Side-chain changes in an antibody Fv against ribosomal protein bS16

The target was small ribosomal subunit protein bS16 from Syntrophus aciditrophicus: MAVKIRLARMGAKKKPFYRIVVSDSESPRDGRFLEIVGNYDPGKDPAEVNVKESRLLEWLSKGAKPTLTVSQLLQKKGIKVGA

The starting binder was an antibody Fv: VH: EVQLVQSGAEVKKPGSSVKVSCKASGGSFRKSAISWVRQAPGQGLEWMGVIIPKYDKADYAQKFQGRVTITADESTSTAYMELSSLRSEDTAVYYCARDEPDDPSSYFAYWGQGTLVTVSS VL: NFMLTQPHSVSESPGKTVTISCTRSSGNIEYDYVQWYQQRPGSAPTTVIYRFDERPSGVPDRFSGSIDSSSNSASLTISGLKTEDEADYYCQSLDSSTSEEVFGGGTKLTVL

The predicted pose of the binder on its target:
Amino acid sequence: MAVKIRLARMGAKKKPFYRIVVSDSESPRDGRFLEIVGNYDPGKDPAEVNVKESRLLEWLSKGAKPTLTVSQLLQKKGIKVGA
Amino acid sequence: EVQLVQSGAEVKKPGSSVKVSCKASGGSFRKSAISWVRQAPGQGLEWMGVIIPKYDKADYAQKFQGRVTITADESTSTAYMELSSLRSEDTAVYYCARDEPDDPSSYFAYWGQGTLVTVSS
Amino acid sequence: NFMLTQPHSVSESPGKTVTISCTRSSGNIEYDYVQWYQQRPGSAPTTVIYRFDERPSGVPDRFSGSIDSSSNSASLTISGLKTEDEADYYCQSLDSSTSEEVFGGGTKLTVL
């Protein structure tokens, strides 16, 4: 199973808000996700990042690949991403 | 054209189980999300759960956790919902619904015709 | 875990415009897409709006959706009302925290 952990854009056109989702690596960018594992609101100061940590860690252990942007968000939250 | 055709109406006794089928045609069954939604007489819509057949991944509303099982058979493009320990309050029309094949974020784009399940003593 | 609240019923004359509200009880309406479904008596629901304001193919442009952050609500607007629009209308959104789909209680539209 080739899955990734990515941002899915939500929110109003001029107010970006993101879900952090696990999805098929071959799915369309706005396509159906497998699971929501967090959210990211860059409009807050400081930016708000919420992560369902136990769910996220389980997917990482199954080989899910975070995108670069998600990896950076997780690092700021102190969550280790693979080796 | 995407179509969802459900099995026929059922009359069940309290304490029994019912299994409703939903046969999909058109578009990709494997990668779609198939949800089950019920509607008691004169009442609103109530989401029960979802399956994504490619991953055999089912998720359930907390209210139904432990009583509902949602499965899929890719070879027949058919999803199933089984509800156990039936009570009179489970009398409802049960719908399957799926997203648009080319736009999965369209949520419940297509709906089956509904299956009436009547639970009576 | 939020609720979506709709008026129980609305009515309006043919040719006029009606707006059906959908108020989210907690969290921000902007965070989770809102869909709208039409259900005629004896029939399965059909989608009329998804992702706040997009129309599926075949849905007339007299159906439109919007959101209002200040009232934390979404709205379905139907202009040029026709008698065939008489139906129940449900809003729906995904609760990201529980991963459960949430429906509003439904609004009965009567076209007089």
């Amino acid at each position: 199973m080739a899955v990734k952990i990515r941002l899915a854009r939500m929110g109003a056109k001029k107010k970006p808000f993101y879900r952090i989702v696990v999805s098929d690596s071959e799915s369309p960018r706005d396509g159906r996700f497998l699971e929501i594992v967090g959210n990211y609101d860059p409009g807050k100061d400081p930016a708000e990042v919420n992560v369902k940590e136990s769910r996220l860690l389980e997917w990482l252990s199954k080989g899910a690949k975070p995108t670069l942007t998600v990896s950076q968000l997780l690092q700021k939250k102190g969550i280790k991403v693979g080796a | 054209e995407v179509q969802l055709v459900q099995s026929g109406a059922e009359v069940k006794k309290p304490g029994s189980s019912v299994k409703v089928s939903c046969k999909a045609s058109g578009g990709s069954f494997r990668k779609s999300a198939i949800s089950w939604v019920r509607q008691a007489p004169g009442q609103g819509l109530e989401w029960m759960g979802v399956i994504i057949p490619k991953y055999d991944k089912a998720d359930y509303a907390q209210k139904f956790q432990g009583r509902v099982t949602i499965t899929a058979d890719e070879s027949t493009s058919t999803a199933y919902m089984e509800l156990s320990s039936l009570r009179s309050e489970d009398t409802a029309v049960y719908y399957c619904a799926r997203d648009e094949p080319d736009d999965p974020s369209s949520y419940f784009a297509y709906w089956g015709q509904g299956t009436l399940v009547t639970v009576s003593s | 875990n939020f609720m979506l609240t709709q008026p129980h019923s609305v009515s309006e004359s043919p040719g006029k415009t009606v707006t059906i509200s959908c108020t989210r009880s907690s969290g921000n309406i902007e965070y989770d897409y809102v869909q709208w479904y039409q259900q005629r008596p004896g029939s399965a629901p059909t989608t009329v709006i998804y992702r706040f304001d997009e129309r599926p193919s075949g849905v007339p442009d007299r159906f439109s959706g919007s959101i209002d952050s200040s009232s934390n609500s979404a709205s379905l607007t139907i202009s040029g009302l026709k008698t065939e629009d008489e139906a129940d209308y449900y809003c729906q959104s995904l609760d990201s925290s529980t991963s459960e789909e949430v429906f509003g209680g439904g609004t009965k539209l009567t076209v007089l």

All structures and binding outcomes here were computed, and none came from an assay. Binder residues are marked HC (heavy chain) or LC (light chain), and unmarked residues belong to the target. Numbering is sequential along each chain.

The starting site mixed charged and hydrophobic side chains. In CDR-H2, HC K54 formed a salt bridge with D24, while HC I52, HC Y55 and HC K57 gathered around L34. CDR-H3 lay against the target loop carrying G31 and R32. The light chain met the loop residues M10, G11, K15 and F17 and the strand residues R19 and I36. Each mutant was built on, and compared with, the best design so far, called the incumbent.

HC K31R in CDR-H1 with LC D32L in CDR-L1 gave a large predicted loss. HC K31 had made no stable contact, but LC D32 had formed a salt bridge with R19, which leucine cannot do. That offered a plausible cause, although the mutant could not be placed reliably on the target.

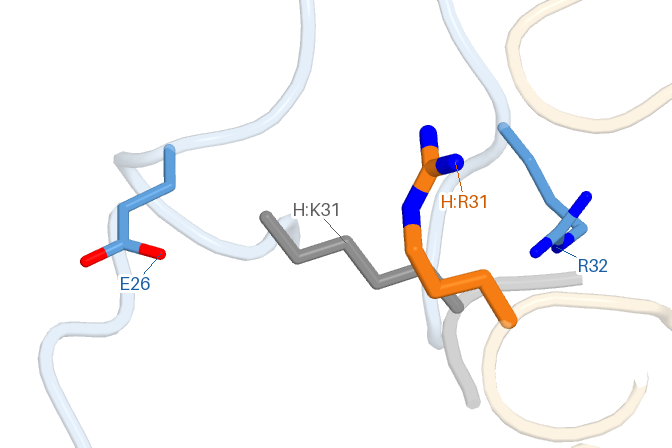
HC K31R near E26 and R32, with the old side chain gray, the new one orange and target residues blue. Throughout, dashed lines are the polar contacts of just the one model drawn; the text goes by what most predictions agree on, which may be fewer bonds.

HC P104R in CDR-H3 with LC Y31M in CDR-L1 left predicted affinity about the same. Arginine exchanged the proline's contacts with G31 and R32 for a salt bridge to D30. Methionine stayed against F17 but lacked the tyrosine's hydrogen bond to D41. The effects may have cancelled, and the starting design remained the incumbent.

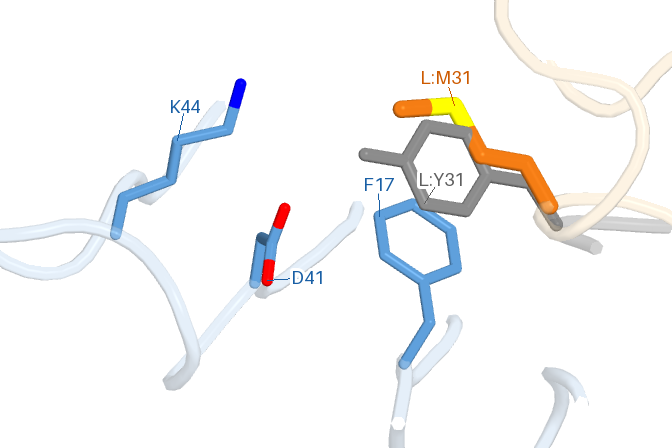
LC Y31M with target residues F17, D41 and K44.

LC S96A/S99Q, both in CDR-L3, increased predicted affinity. Alanine replaced a hydrogen bond to R19 with packing and kept the backbone hydrogen bond to K52. LC S99 had only grazed the target, whereas the longer glutamine rested on I36 and hydrogen-bonded to its backbone. That reach may have helped, as may a new salt bridge from HC K31 to E26. Both changes were carried forward.

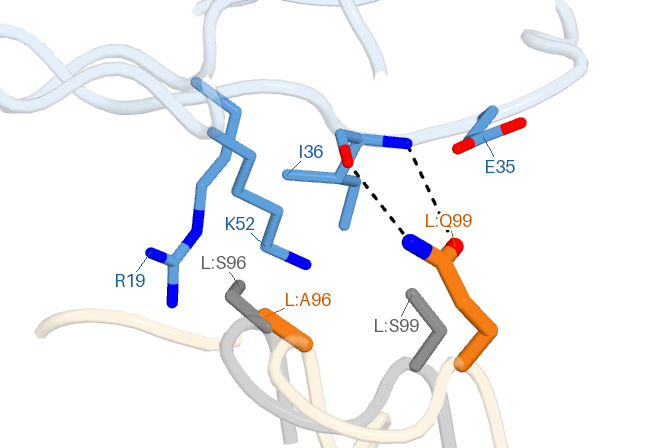
LC S96A/S99Q beside R19, E35, I36 and K52.

LC Y33E/R51Y, in CDR-L1 and CDR-L2, was predicted to bind worse. LC Y33 had covered M10 and bonded to the R9 backbone, but glutamate, a poor partner for methionine, made little contact. The new LC Y51 bonded to the backbone of G11 in place of that of D30. Several heavy-chain contacts also disappeared, and the pair was dropped.

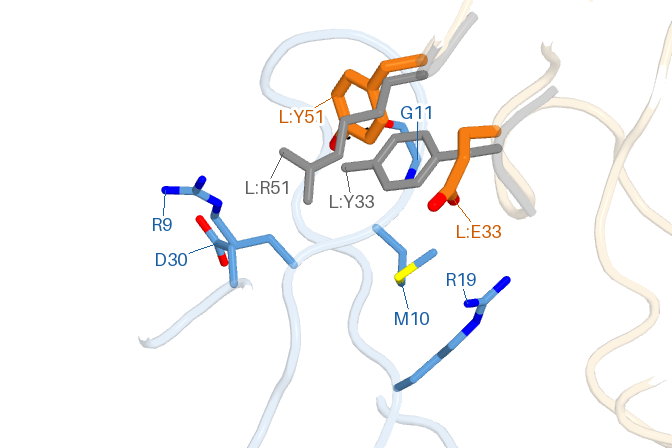
LC Y33E/R51Y among R9, M10, G11, R19 and D30.

With LC D32F/S97N, in CDR-L1 and CDR-L3, predicted affinity decreased sharply. No dependable model of the complex emerged. LC S97 had merely brushed K52, so suspicion fell mainly on the phenylalanine, which removed the negative charge facing R19.

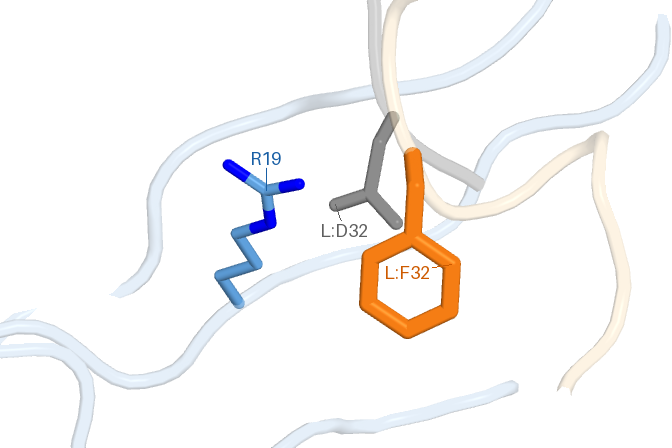
LC D32F and target residue R19.

HC S106L in CDR-H3 with LC Y33I in CDR-L1 produced a predicted gain. Isoleucine preserved hydrophobic contact with M10, and a hydrogen bond between their backbones replaced the tyrosine's bond to R9. HC position 106 had no persistent contact before or after. The contacts thus pointed toward the isoleucine, though the pairing left the credit open. This mutant became the incumbent.

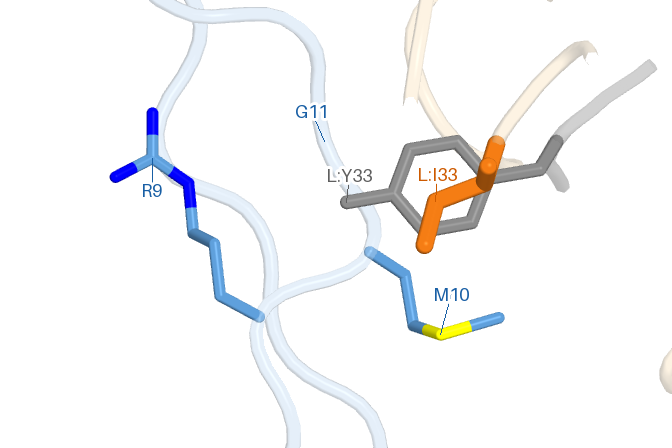
LC Y33I alongside R9, M10 and G11.

HC P104Y with LC D32Q decreased predicted affinity. The tyrosine touched P28 and G31, where proline had touched R29 and G31. Glutamine still reached R19, but with a neutral hydrogen bond in place of the salt bridge, and HC D59 lost its pairing with R32. Retaining a polar partner for R19 may explain why this loss was milder than those involving leucine or phenylalanine there.

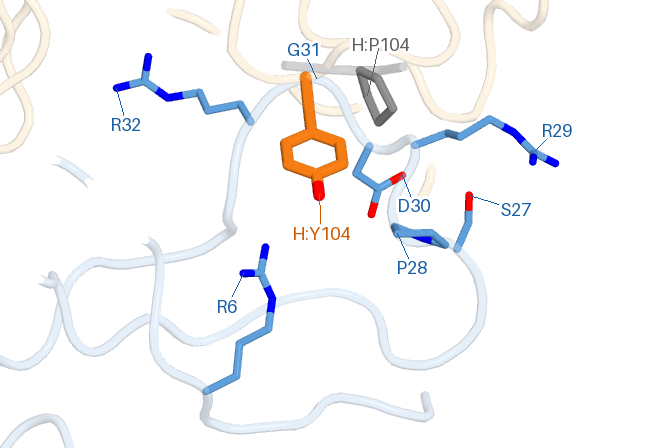
HC P104Y with R6 and the target loop from S27 to R32.

HC I52E in CDR-H2 with LC A96Q in CDR-L3 was predicted to bind far worse. The old side chains had rested against R32 and R19, respectively. The mutant had no trustworthy placement, so its contacts could not explain the result. Burying a charge or crowding R19 were both possibilities, and a nearby arginine was evidently no guarantee that adding glutamate would help.

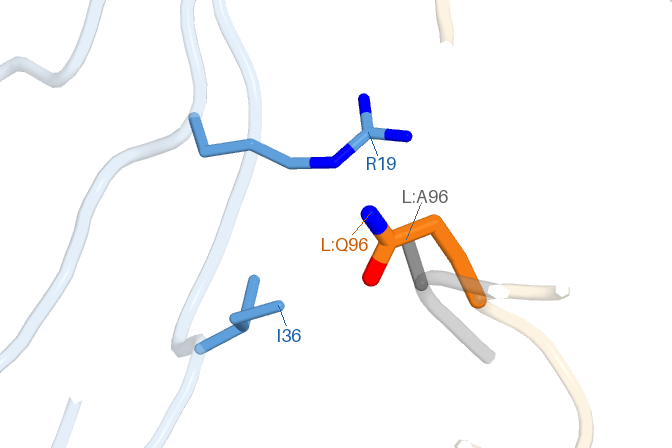
LC A96Q near R19 and I36.

HC K31Y with LC D32W brought a large predicted loss. The incumbent had salt bridges at both positions, HC K31 to E26 and LC D32 to R19, and neither aromatic replacement could supply the charge. The binding arrangement became uncertain, as with the earlier hydrophobic replacements of LC D32.

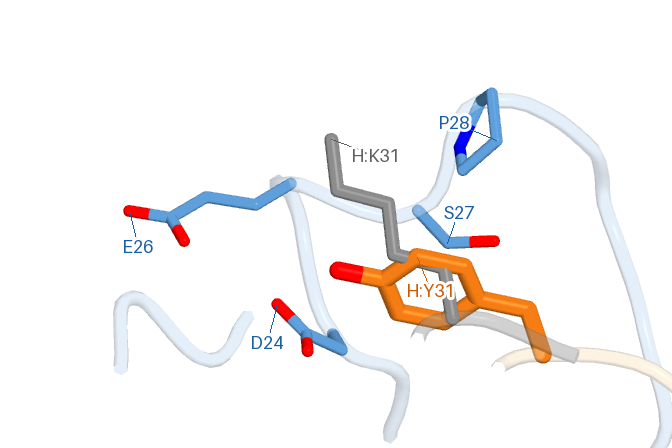
HC K31Y beside D24, E26, S27 and P28.

HC P104Y with LC Y31N was predicted to bind better. This time the tyrosine spread across D24, E26, S27, P28, G31 and R32, hydrogen-bonding to E26 and, backbone to backbone, to R32. Asparagine kept contact with F17 and hydrogen-bonded to K15. Both changes were retained. HC P104Y had fared differently beside LC D32Q, which suggested that its companion mattered and showed why a change should not be judged from one pair.

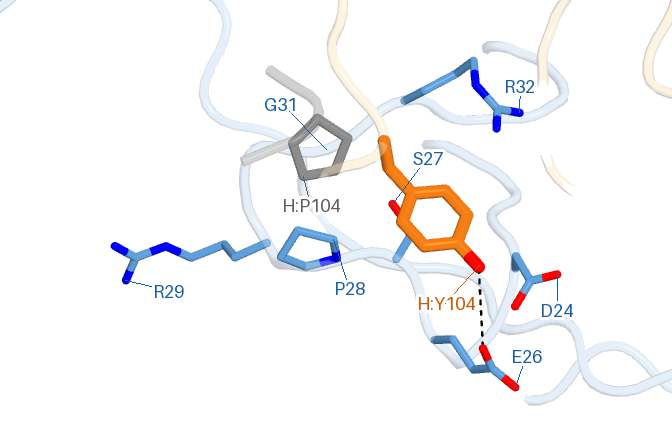
HC P104Y with D24 and loop residues including E26, P28 and R32.

LC L94G/A96Y in CDR-L3 decreased predicted affinity greatly. Glycine gave up the leucine's packing against F33 and I36. Tyrosine kept the alanine's contacts and added a hydrogen bond to N39, yet across the interface HC Y104 lost D24 and E26. The new contacts apparently could not offset the lost packing or a shift in fit.

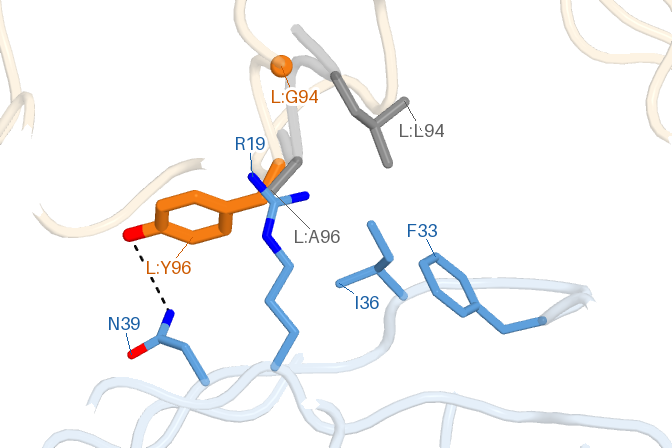
LC L94G/A96Y among R19, F33, I36 and N39.

HC D103W, alone in CDR-H3, yielded a predicted gain. Aspartate had scarcely reached P28. Tryptophan lay across D24, E26, S27 and R32 and made a backbone-to-backbone hydrogen bond with R32, taking over ground from HC Y104. LC R51 also gained a salt bridge to D30. A broad, neutral ring probably suited this partly acidic patch better than another negative charge. The change joined the incumbent.

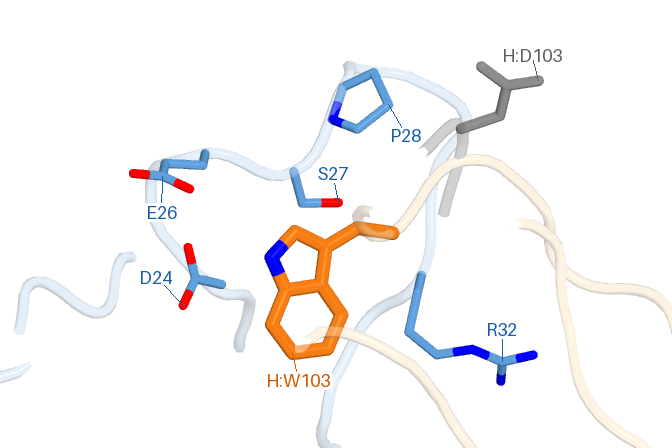
HC D103W near D24, E26, S27, P28 and R32, with the old binder laid onto the new pose.

HC K54Y in CDR-H2 was predicted to bind far worse. Lysine had formed a salt bridge with D24, and with tyrosine no reliable complex was obtained. As the only change, it carried the whole effect, most likely through the missing charge, although the ring's bulk may have contributed.

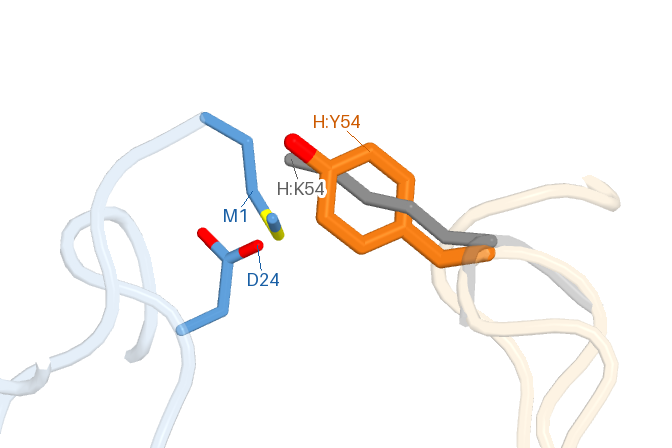
HC K54Y near M1 and D24, with the mutant laid onto the earlier design's pose.

HC W103D with LC A96S, restoring two starting residues, caused a large predicted loss. Aspartate only skimmed D30 and G31, giving up the tryptophan's packing and backbone bond, and LC R51 lost its salt bridge to D30. Serine kept the alanine's contacts and regained a hydrogen bond to R19, so the visible damage lay mostly around the target loop bound by CDR-H3.

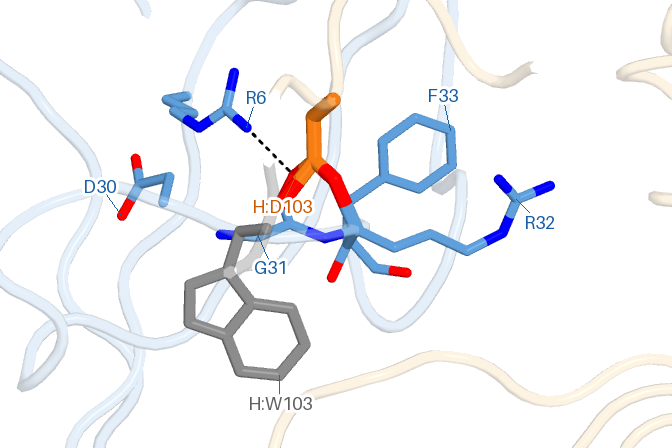
HC W103D near R6 and D30 to F33, with the old binder laid onto the new pose.

For HC W103D/L106Y, both in CDR-H3, predicted affinity decreased. The aspartate made no lasting contact, and HC D99 lost its salt bridge to R32. HC L106 had by now settled against G31, R32 and F33, and tyrosine kept these while also reaching M10. Its wider footprint seemingly did not make up for removing the tryptophan.

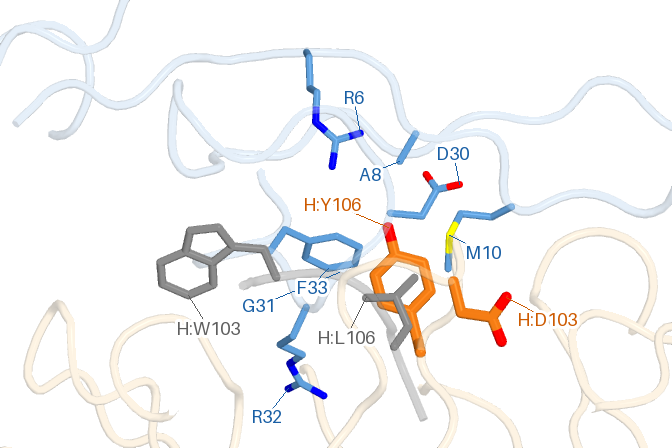
HC W103D/L106Y with R6, A8, M10 and D30 to F33.

LC L94K in CDR-L3 made no appreciable difference to predicted affinity. Leucine had contacted F33, and lysine lay against both F33 and I36, presumably using the hydrocarbon part of its side chain in the same way. The incumbent kept its leucine.

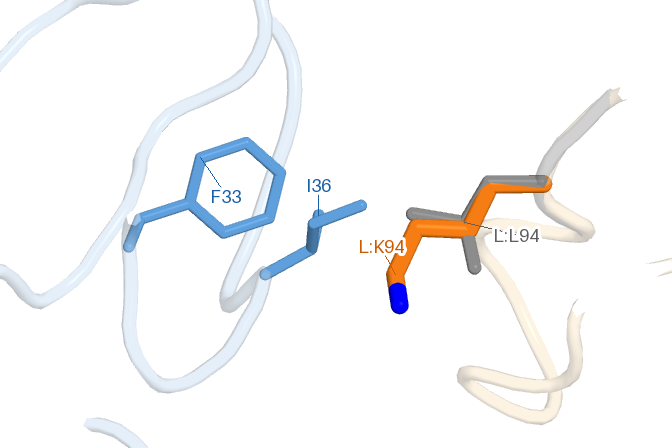
LC L94K beside F33 and I36.

HC W103M with LC N31F resulted in a large predicted loss. Methionine held E26 and R32, including the backbone bond, but did not cover D24 or S27. Phenylalanine stayed on F17 without the hydrogen bond to K15, and LC I33 lost its backbone bond to M10. Each replacement preserved only part of its predecessor's role, so either could have been responsible.

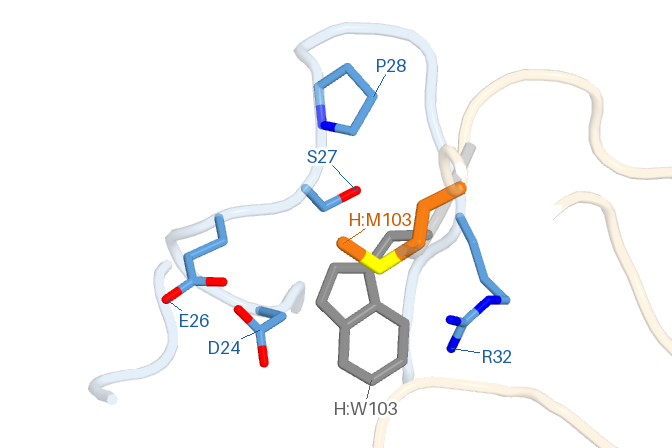
HC W103M among D24, E26, S27, P28 and R32.

HC L106Y on its own was predicted to bind worse. Tyrosine kept R32 and F33 and added M10, but no longer touched G31. Those contacts did not clearly explain the decrease, though leucine may simply have fitted the space better. The change was not kept.

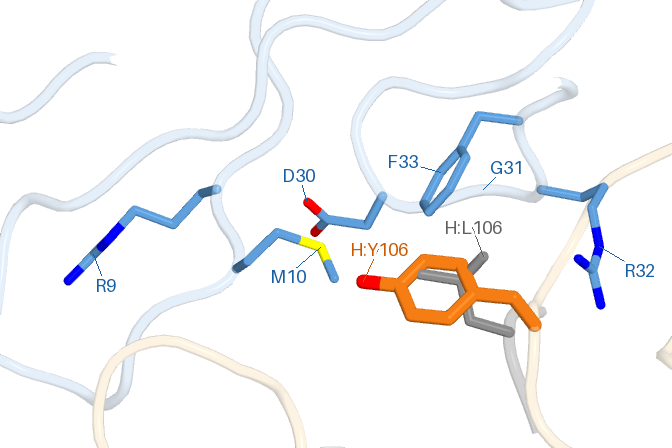
HC L106Y with R9, M10 and D30 to F33.

The best design carried HC D103W/P104Y/S106L and LC Y31N/Y33I/S96A/S99Q. It was predicted to bind far better than the start, and its interface was modelled with confidence.

Its sequence was: VH: EVQLVQSGAEVKKPGSSVKVSCKASGGSFRKSAISWVRQAPGQGLEWMGVIIPKYDKADYAQKFQGRVTITADESTSTAYMELSSLRSEDTAVYYCARDEPDWYSLYFAYWGQGTLVTVSS VL: NFMLTQPHSVSESPGKTVTISCTRSSGNIENDIVQWYQQRPGSAPTTVIYRFDERPSGVPDRFSGSIDSSSNSASLTISGLKTEDEADYYCQSLDASTQEEVFGGGTKLTVL

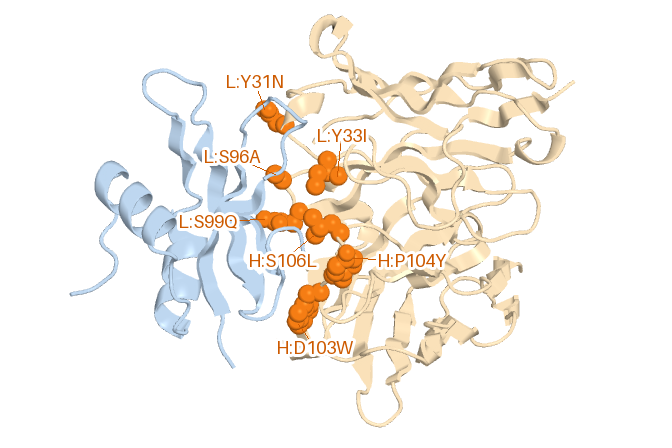
The final complex, with the target pale blue, the binder pale orange and side chains that differ from the start as orange spheres.

Against this target, the predictions favored matched charges at two strand residues: lysine at HC 54 facing D24, and aspartate at LC 32 facing R19. The first was tested alone. The second was changed only in pairs, but every such pair gave a predicted loss, largest when the replacement was hydrophobic. Further salt bridges linked HC K31 to E26, HC D99 to R32, LC R51 to D30 and LC D53 to K13.

Along the stretch from D24 to F33, the predictions favored a broad tryptophan at HC 103 and leucine over tyrosine at HC 106, with HC I52 and HC Y55 covering the neighboring L34. The case for HC Y104 was less certain, since it arrived in a pair and later ceded contacts to the tryptophan. In the light chain, on evidence from paired changes, they favored a hydrogen-bonding side chain at LC 31 for K15, a hydrophobic one at LC 33 for M10, a small one at LC 96 beside R19, and one long enough at LC 99 to reach the I36 backbone. LC 94 accepted either leucine or lysine against F33.

The predictions argued against replacing the partners of D24 and R19 with uncharged residues, or giving up the ring at HC 103. More tentatively, they disfavored glutamate at HC 52 or LC 33, glycine at LC 94 and bulky side chains at LC 96.